# Fitting a helical minibinder to a HAD family phosphatase

The site on this HAD family phosphatase from a Rhodobiaceae bacterium poses a mixed chemical problem. Small nonpolar side chains lie among arginines and acidic residues, so a binder must cover greasy surface without stranding the charges beside it. The starting point was a 67-residue minibinder with three helices.

Target sequence: MSAIRSIVFDVGHVLIDWQPVAFFRTLIADPERHAFFAREVVPLSWHGEQDRGRPIAQAVAERQAEYPEFAEQIAAYYDRWLETIPGAIDGMPELIQDLRASGYPIHAITNFSAELWPMTVEAYPFLGAFDTAVVSGEVGLIKPDPAIYRVLLDRTGDRPEQCVFIDDRQANIDAAAALGFDAIRFVGQPALRHELEERGLLRGSKTLDGGA

Starting binder: SDEEAEALRKELLKQLREMREEVFKAAKAAGDKEGADMAEEIEEMIQMIKQFGPEELIAFINQMLNQ

Predicted structure:
Amino acid sequence: MSAIRSIVFDVGHVLIDWQPVAFFRTLIADPERHAFFAREVVPLSWHGEQDRGRPIAQAVAERQAEYPEFAEQIAAYYDRWLETIPGAIDGMPELIQDLRASGYPIHAITNFSAELWPMTVEAYPFLGAFDTAVVSGEVGLIKPDPAIYRVLLDRTGDRPEQCVFIDDRQANIDAAAALGFDAIRFVGQPALRHELEERGLLRGSKTLDGGA
Amino acid sequence: SDEEAEALRKELLKQLREMREEVFKAAKAAGDKEGADMAEEIEEMIQMIKQFGPEELIAFINQMLNQ
């Protein structure tokens, strides 16, 4: 039986609008220094090691030693973490509510620091509604490694073909699809809603006319 | 101008996305870890470029041309 049983979301760039490089402009007014900071001092790959489990205090102290002229800005990345997130992605909190109202458990597989995850959920309470959240920094595994998807499957008891997986990164989608997930590449809420309606996973998106 | 920077951003992102797809397909077909790492670096560059303001984008491009 291959009926869908649950919906699994990525968080960054799907549910919350994470813009750390734009945030760095509030720290560094000079465009040359800003571009250098983003590219060389705190590149996304450096941040990604915290998503993999590197402690923030260690990462910050080590990078500050390498770039003492940026010490305050490096610390501000995580001291002012919530400022890297302008808000929830428009329409996604409502879409999650609609899926839950249709009876689907909602899960997450997110590349996220274990240290930053709790404050992010506090700021965005709709993220606390996941029935299961697999956080890369908590488990020491990161998308697109197949092992992190298997952690979700072990915890939920679902087979991969019973799960829709939604992510904005093609590599993460390809890894999920290779395991048998029904993977949807996220390109925006309206397109995603259409894909979910085509699968029969949303209740009554047209019931306002009262005829059907 | 801001309009010229936005046109440059669009063209740069288009070229980077095409390059990422070519590198990713080749790496996946060959099982090439070095190629997979390159595709990830391109993706990170795309994400950074999407977030630059017009002046930072130009500064970034000039920095890349000077390497």

All structures and binding effects described here were computed, and none is an experimental finding. A script chose the edits, and each round was compared with the parent sequence, meaning the best design up to that point.

## Round 1: positions 43 and 52

When introduced together, E to D at position 43 and F to W at position 52 were predicted to impair binding severely. In the parent sequence, binder E43 formed a salt bridge with target R169, while binder F52, in a loop, rested against target V21, H34, A35 and A38. The variant could not be placed reliably on the target. A shorter acid or a bulkier ring might each be responsible.

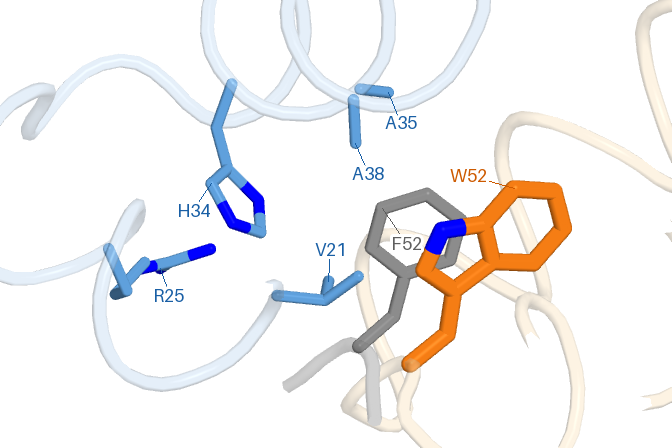
The F to W edit at position 52 near target V21, H34, A35 and A38, with the old side chain gray, the new one orange and target residues blue. Here and below, any dashes link polar atoms that lie close in one sampled model; the text counts only contacts that most of the models share.

## Round 2: position 48

The sequence containing M to I at position 48 bound more loosely in the prediction. From the second helix, methionine had reached target V21, A38 and R39. Isoleucine kept V21 but exchanged the others for L44, suggesting that the shorter, branched chain covered this patch less well in these surroundings.

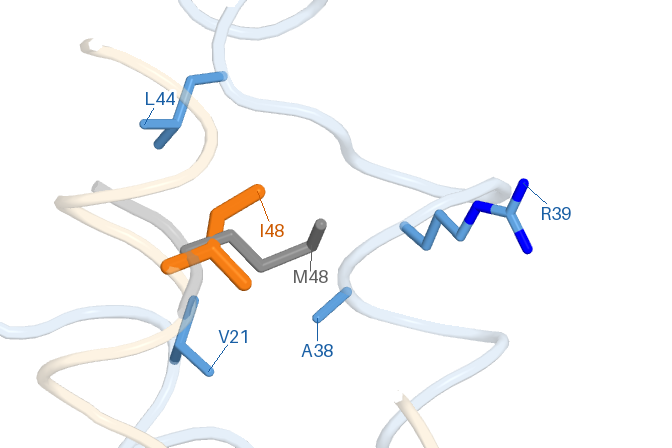
The M to I edit at position 48, with target V21, A38, R39 and L44.

## Round 3: position 43

The variant with E to P at position 43 showed poorer predicted binding. Proline still lay against target R169 but could not form the salt bridge. Binder E44 also lost contact with target S45, although binder Q63 picked up target F36. The lost charge pair and proline's tendency to distort a helix were both plausible costs.

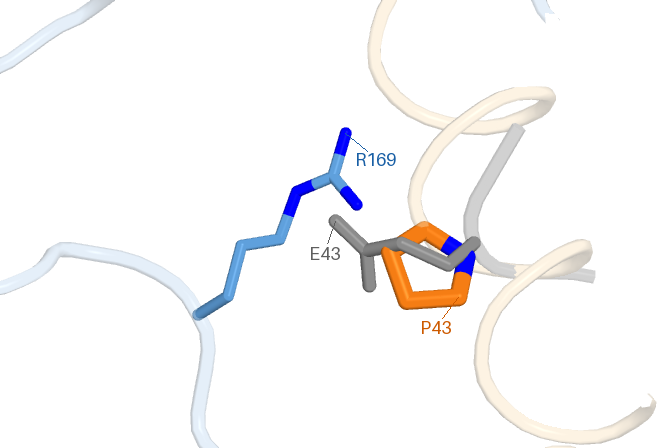
The E to P edit at position 43, with target R169.

## Round 4: position 60

Changing F to Y at position 60 improved modelled binding. Both rings, on the third helix, lay against target R39, so the contacts did not explain the gain. A hydroxyl may simply suit the polar surroundings of an arginine. This variant became the parent sequence.

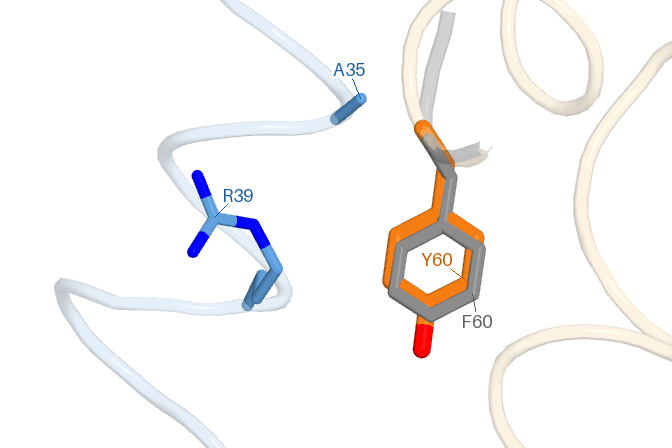
The F to Y edit at position 60, with target A35 and R39.

## Round 5: positions 28 and 44

The sequence containing K to T at position 28 and E to V at position 44 was predicted to bind far more loosely. Binder K28 had paired with target D174, whereas threonine found no lasting partner. Valine preserved the contact of binder E44 with target L44, but lost S45 and the hydrogen bond to its backbone. Either polar loss could have mattered.

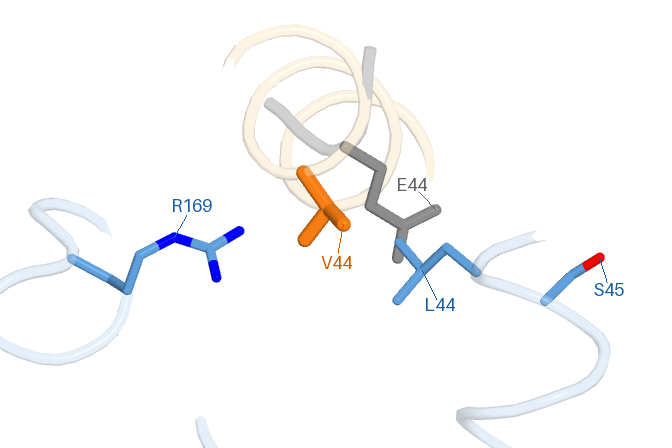
The E to V edit at position 44, with target L44, S45 and R169.

## Round 6: positions 24, 52 and 56

The variant with F to D at position 24, F to W at position 52 and E to R at position 56 showed much poorer computed binding. No dependable arrangement of the complex emerged. Binder F24 had covered target A171 and D174, and binder E56 had paired with target R25, so the new residues risked repulsion at both places. Tryptophan at 52 had now appeared in both unplaceable variants, though never alone.

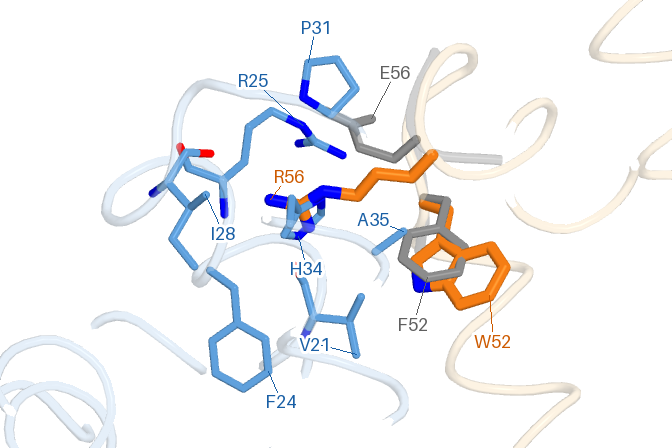
The F to W edit at position 52 and E to R edit at position 56, laid onto the earlier design's pose, with target V21, R25, P31, H34 and A35.

## Round 7: positions 43 and 59

Together, E to P at position 43 and A to I at position 59 greatly impaired predicted binding. Proline again removed the salt bridge to target R169. Isoleucine touched target P31 and E32, as alanine had, but its neighbours shifted: binder Q63 lost its hydrogen bond to the E32 backbone, while binder E56 gained one to target H34. Extra bulk at 59 may have compounded the cost of proline.

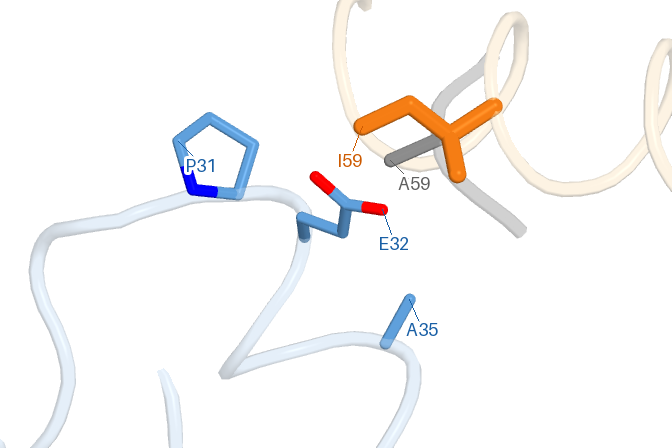
The A to I edit at position 59, with target P31, E32 and A35.

## Round 8: positions 51, 60 and 63

The sequence containing Q to M at position 51, Y to H at position 60 and Q to A at position 63 bound far more loosely in the model. Its position on the target was too uncertain to interpret. In the parent sequence, binder Q51 hydrogen-bonded to the backbone of target V21 and A22, and binder Q63 to target E32 and R39. Neither replacement side chain could do this, a likely cost, although the smaller ring beside R39 may also have contributed.

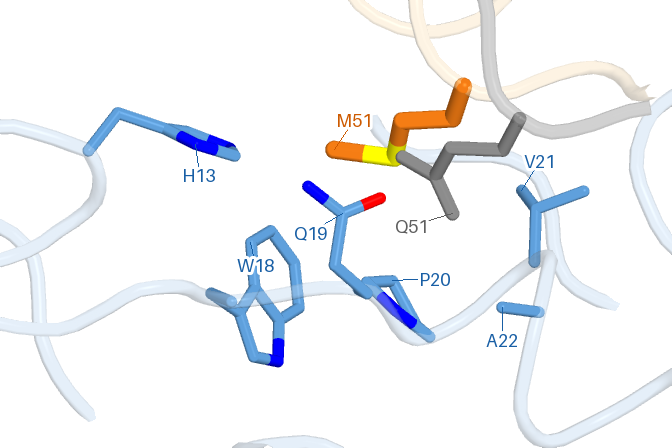
The Q to M edit at position 51, with target Q19, P20, V21 and A22.

## Round 9: positions 47, 48 and 52

The variant with Q to F at position 47, M to I at position 48 and F to L at position 52 showed better predicted binding. Binder Q47 had only grazed the target, but phenylalanine settled against target H13, W18, P20 and L44. Binder I48 met target V21 and A38, and binder L52 largely withdrew from the surface.

Burying a ring in that mostly nonpolar patch was an attractive explanation, especially as isoleucine alone had been unfavorable, but no variant isolated it. All three edits were carried forward.

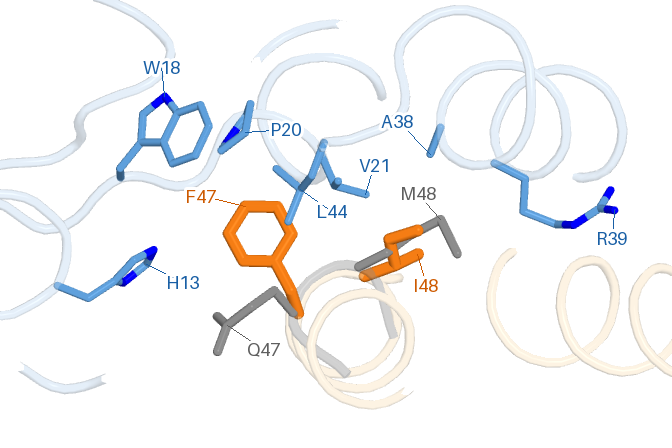
The Q to F edit at position 47 and M to I edit at position 48, with target H13, W18, P20, V21, A38 and L44.

## Round 10: positions 20 and 52

Introducing R to K at position 20 and L to F at position 52 was predicted to impair binding sharply. Lysine, like arginine, left a positive charge near target R185. Phenylalanine recovered its contacts with target V21, H34, A35 and A38, so the contacts offered no explanation. The ring may have fitted poorly alongside binder F47 and I48, or arginine may have had an unseen role.

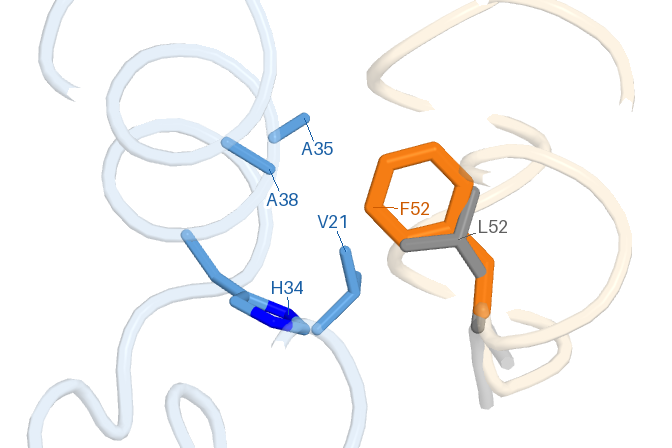
The L to F edit at position 52, with target V21, H34, A35 and A38.

## Round 11: positions 24, 40 and 56

The sequence containing F to W at position 24, E to R at position 40 and E to Y at position 56 was expected to bind much more loosely. Tryptophan added a hydrogen bond to target D174, and tyrosine added one to the backbone of target A29. However, the salt bridges from binder E40 to target R169 and from binder E56 to target R25 disappeared. Giving up acids opposite these arginines probably outweighed the gains.

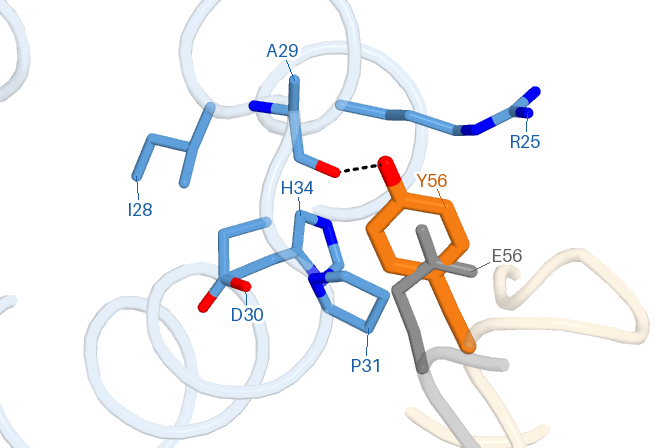
The E to Y edit at position 56, with target R25, A29, P31 and H34.

## Round 12: positions 24 and 43

The variant with F to Y at position 24 and E to Y at position 43 showed better modelled binding. Binder Y24 kept the ring contacts with target Q170, A171 and D174 and added a hydrogen bond to D174. Binder Y43 lay against target R169 and also reached L44, while binder F47 lost target H13.

In this parent sequence, E40 rather than E43 supplied the salt bridge to target R169, which may have freed position 43 for a ring. Both tyrosines were kept, their contributions unresolved.

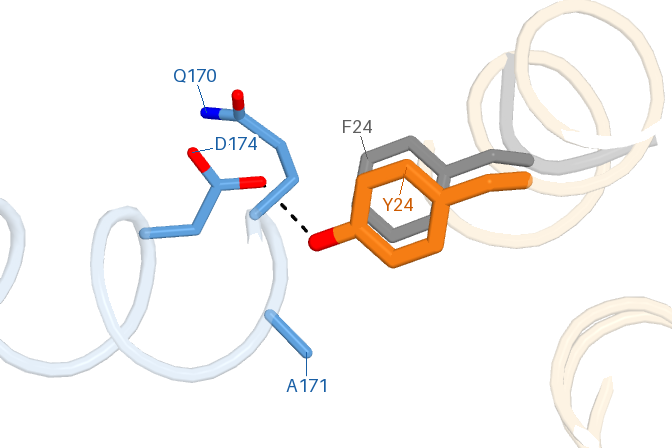
The F to Y edit at position 24, with target Q170, A171 and D174.

## Round 13: position 53

Changing G to A at position 53 had essentially no effect on predicted binding. Either loop residue only brushed target R25. Small gains elsewhere, including renewed contact between binder F47 and target H13, brought no clear benefit, and the parent sequence stayed.

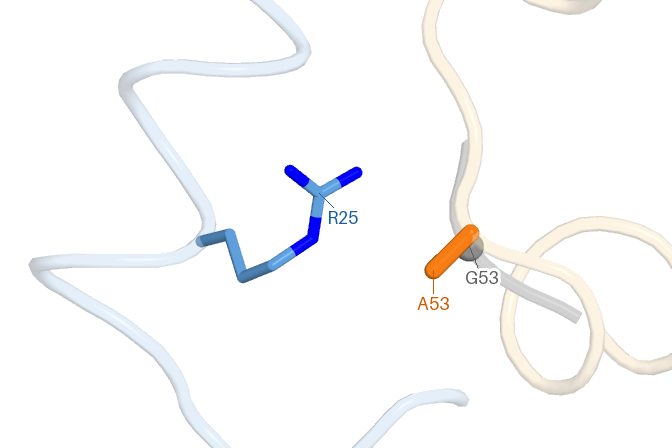
The G to A edit at position 53, with target R25.

## Round 14: positions 24 and 47

The sequence containing Y to Q at position 24 and F to M at position 47 bound far more loosely in the prediction. Glutamine lost the hydrogen bond to target D174 and scarcely reached Q170 and A171. Methionine touched target H13 but abandoned W18, P20 and L44. This suggested that at least one of the rings was important.

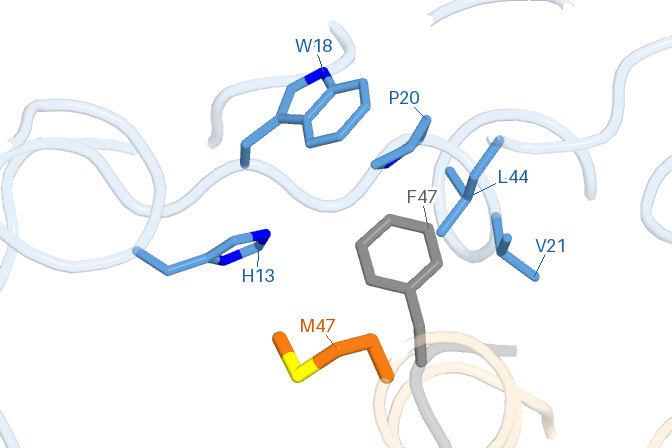
The F to M edit at position 47, with target H13, W18, P20 and L44.

## Round 15: positions 17, 53 and 67

The variant with R to T at position 17, G to A at position 53 and Q to D at position 67 showed about the same computed binding. Position 17 stayed off the interface, and 53 remained marginal. The terminal aspartate paired with target R39 but also approached target E40, so attraction and repulsion may have cancelled. These edits were not kept.

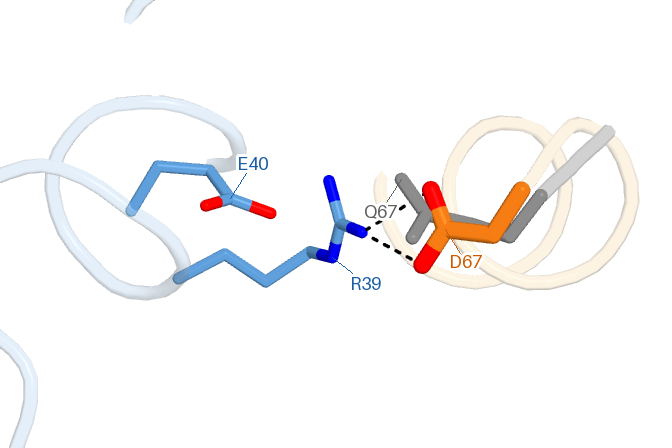
The Q to D edit at position 67, with target R39 and E40.

## The resulting design

The best design was that of round 12, carrying Y24, Y43, F47, I48, L52 and Y60. It was predicted to bind far better than the starting binder, with a confidently modelled interface.

Final binder: SDEEAEALRKELLKQLREMREEVYKAAKAAGDKEGADMAEEIYEMIFIIKQLGPEELIAYINQMLNQ

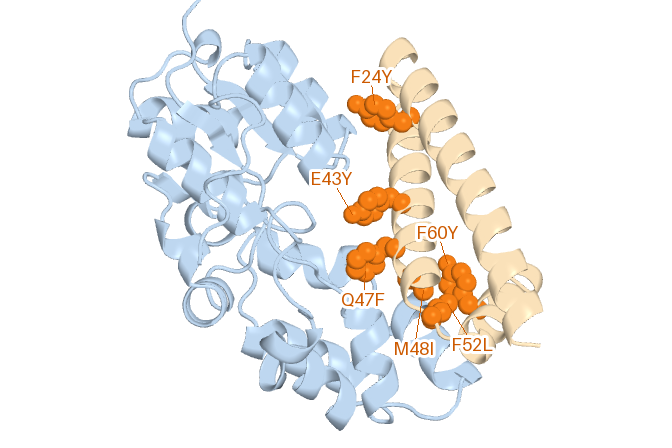
The whole final complex, with the target pale blue, the binder pale orange and side chains that differ from the start as orange spheres.

## What this target wants

The predictions favored aromatic rings surrounded by well-matched polar groups. They favored phenylalanine at binder position 47, against target W18, P20 and L44, and tyrosines at 24, 43 and 60, beside target D174, R169 and R39 respectively. Isoleucine at 48 and leucine at 52 were favored only in combination with F47. Of the retained edits, only Y60 improved the prediction when tested alone.

Around these, the predictions favored keeping binder K28 opposite target D174, acids at 40 and 56 near target R169 and R25, hydrogen-bonding side chains at 44, 51 and 63, and a small residue at 59, though this evidence came from combined edits. They disfavored proline at 43, as well as variants that carried tryptophan at 52 or placed like charges opposite the target's own. Extra contacts alone did not ensure better predicted binding.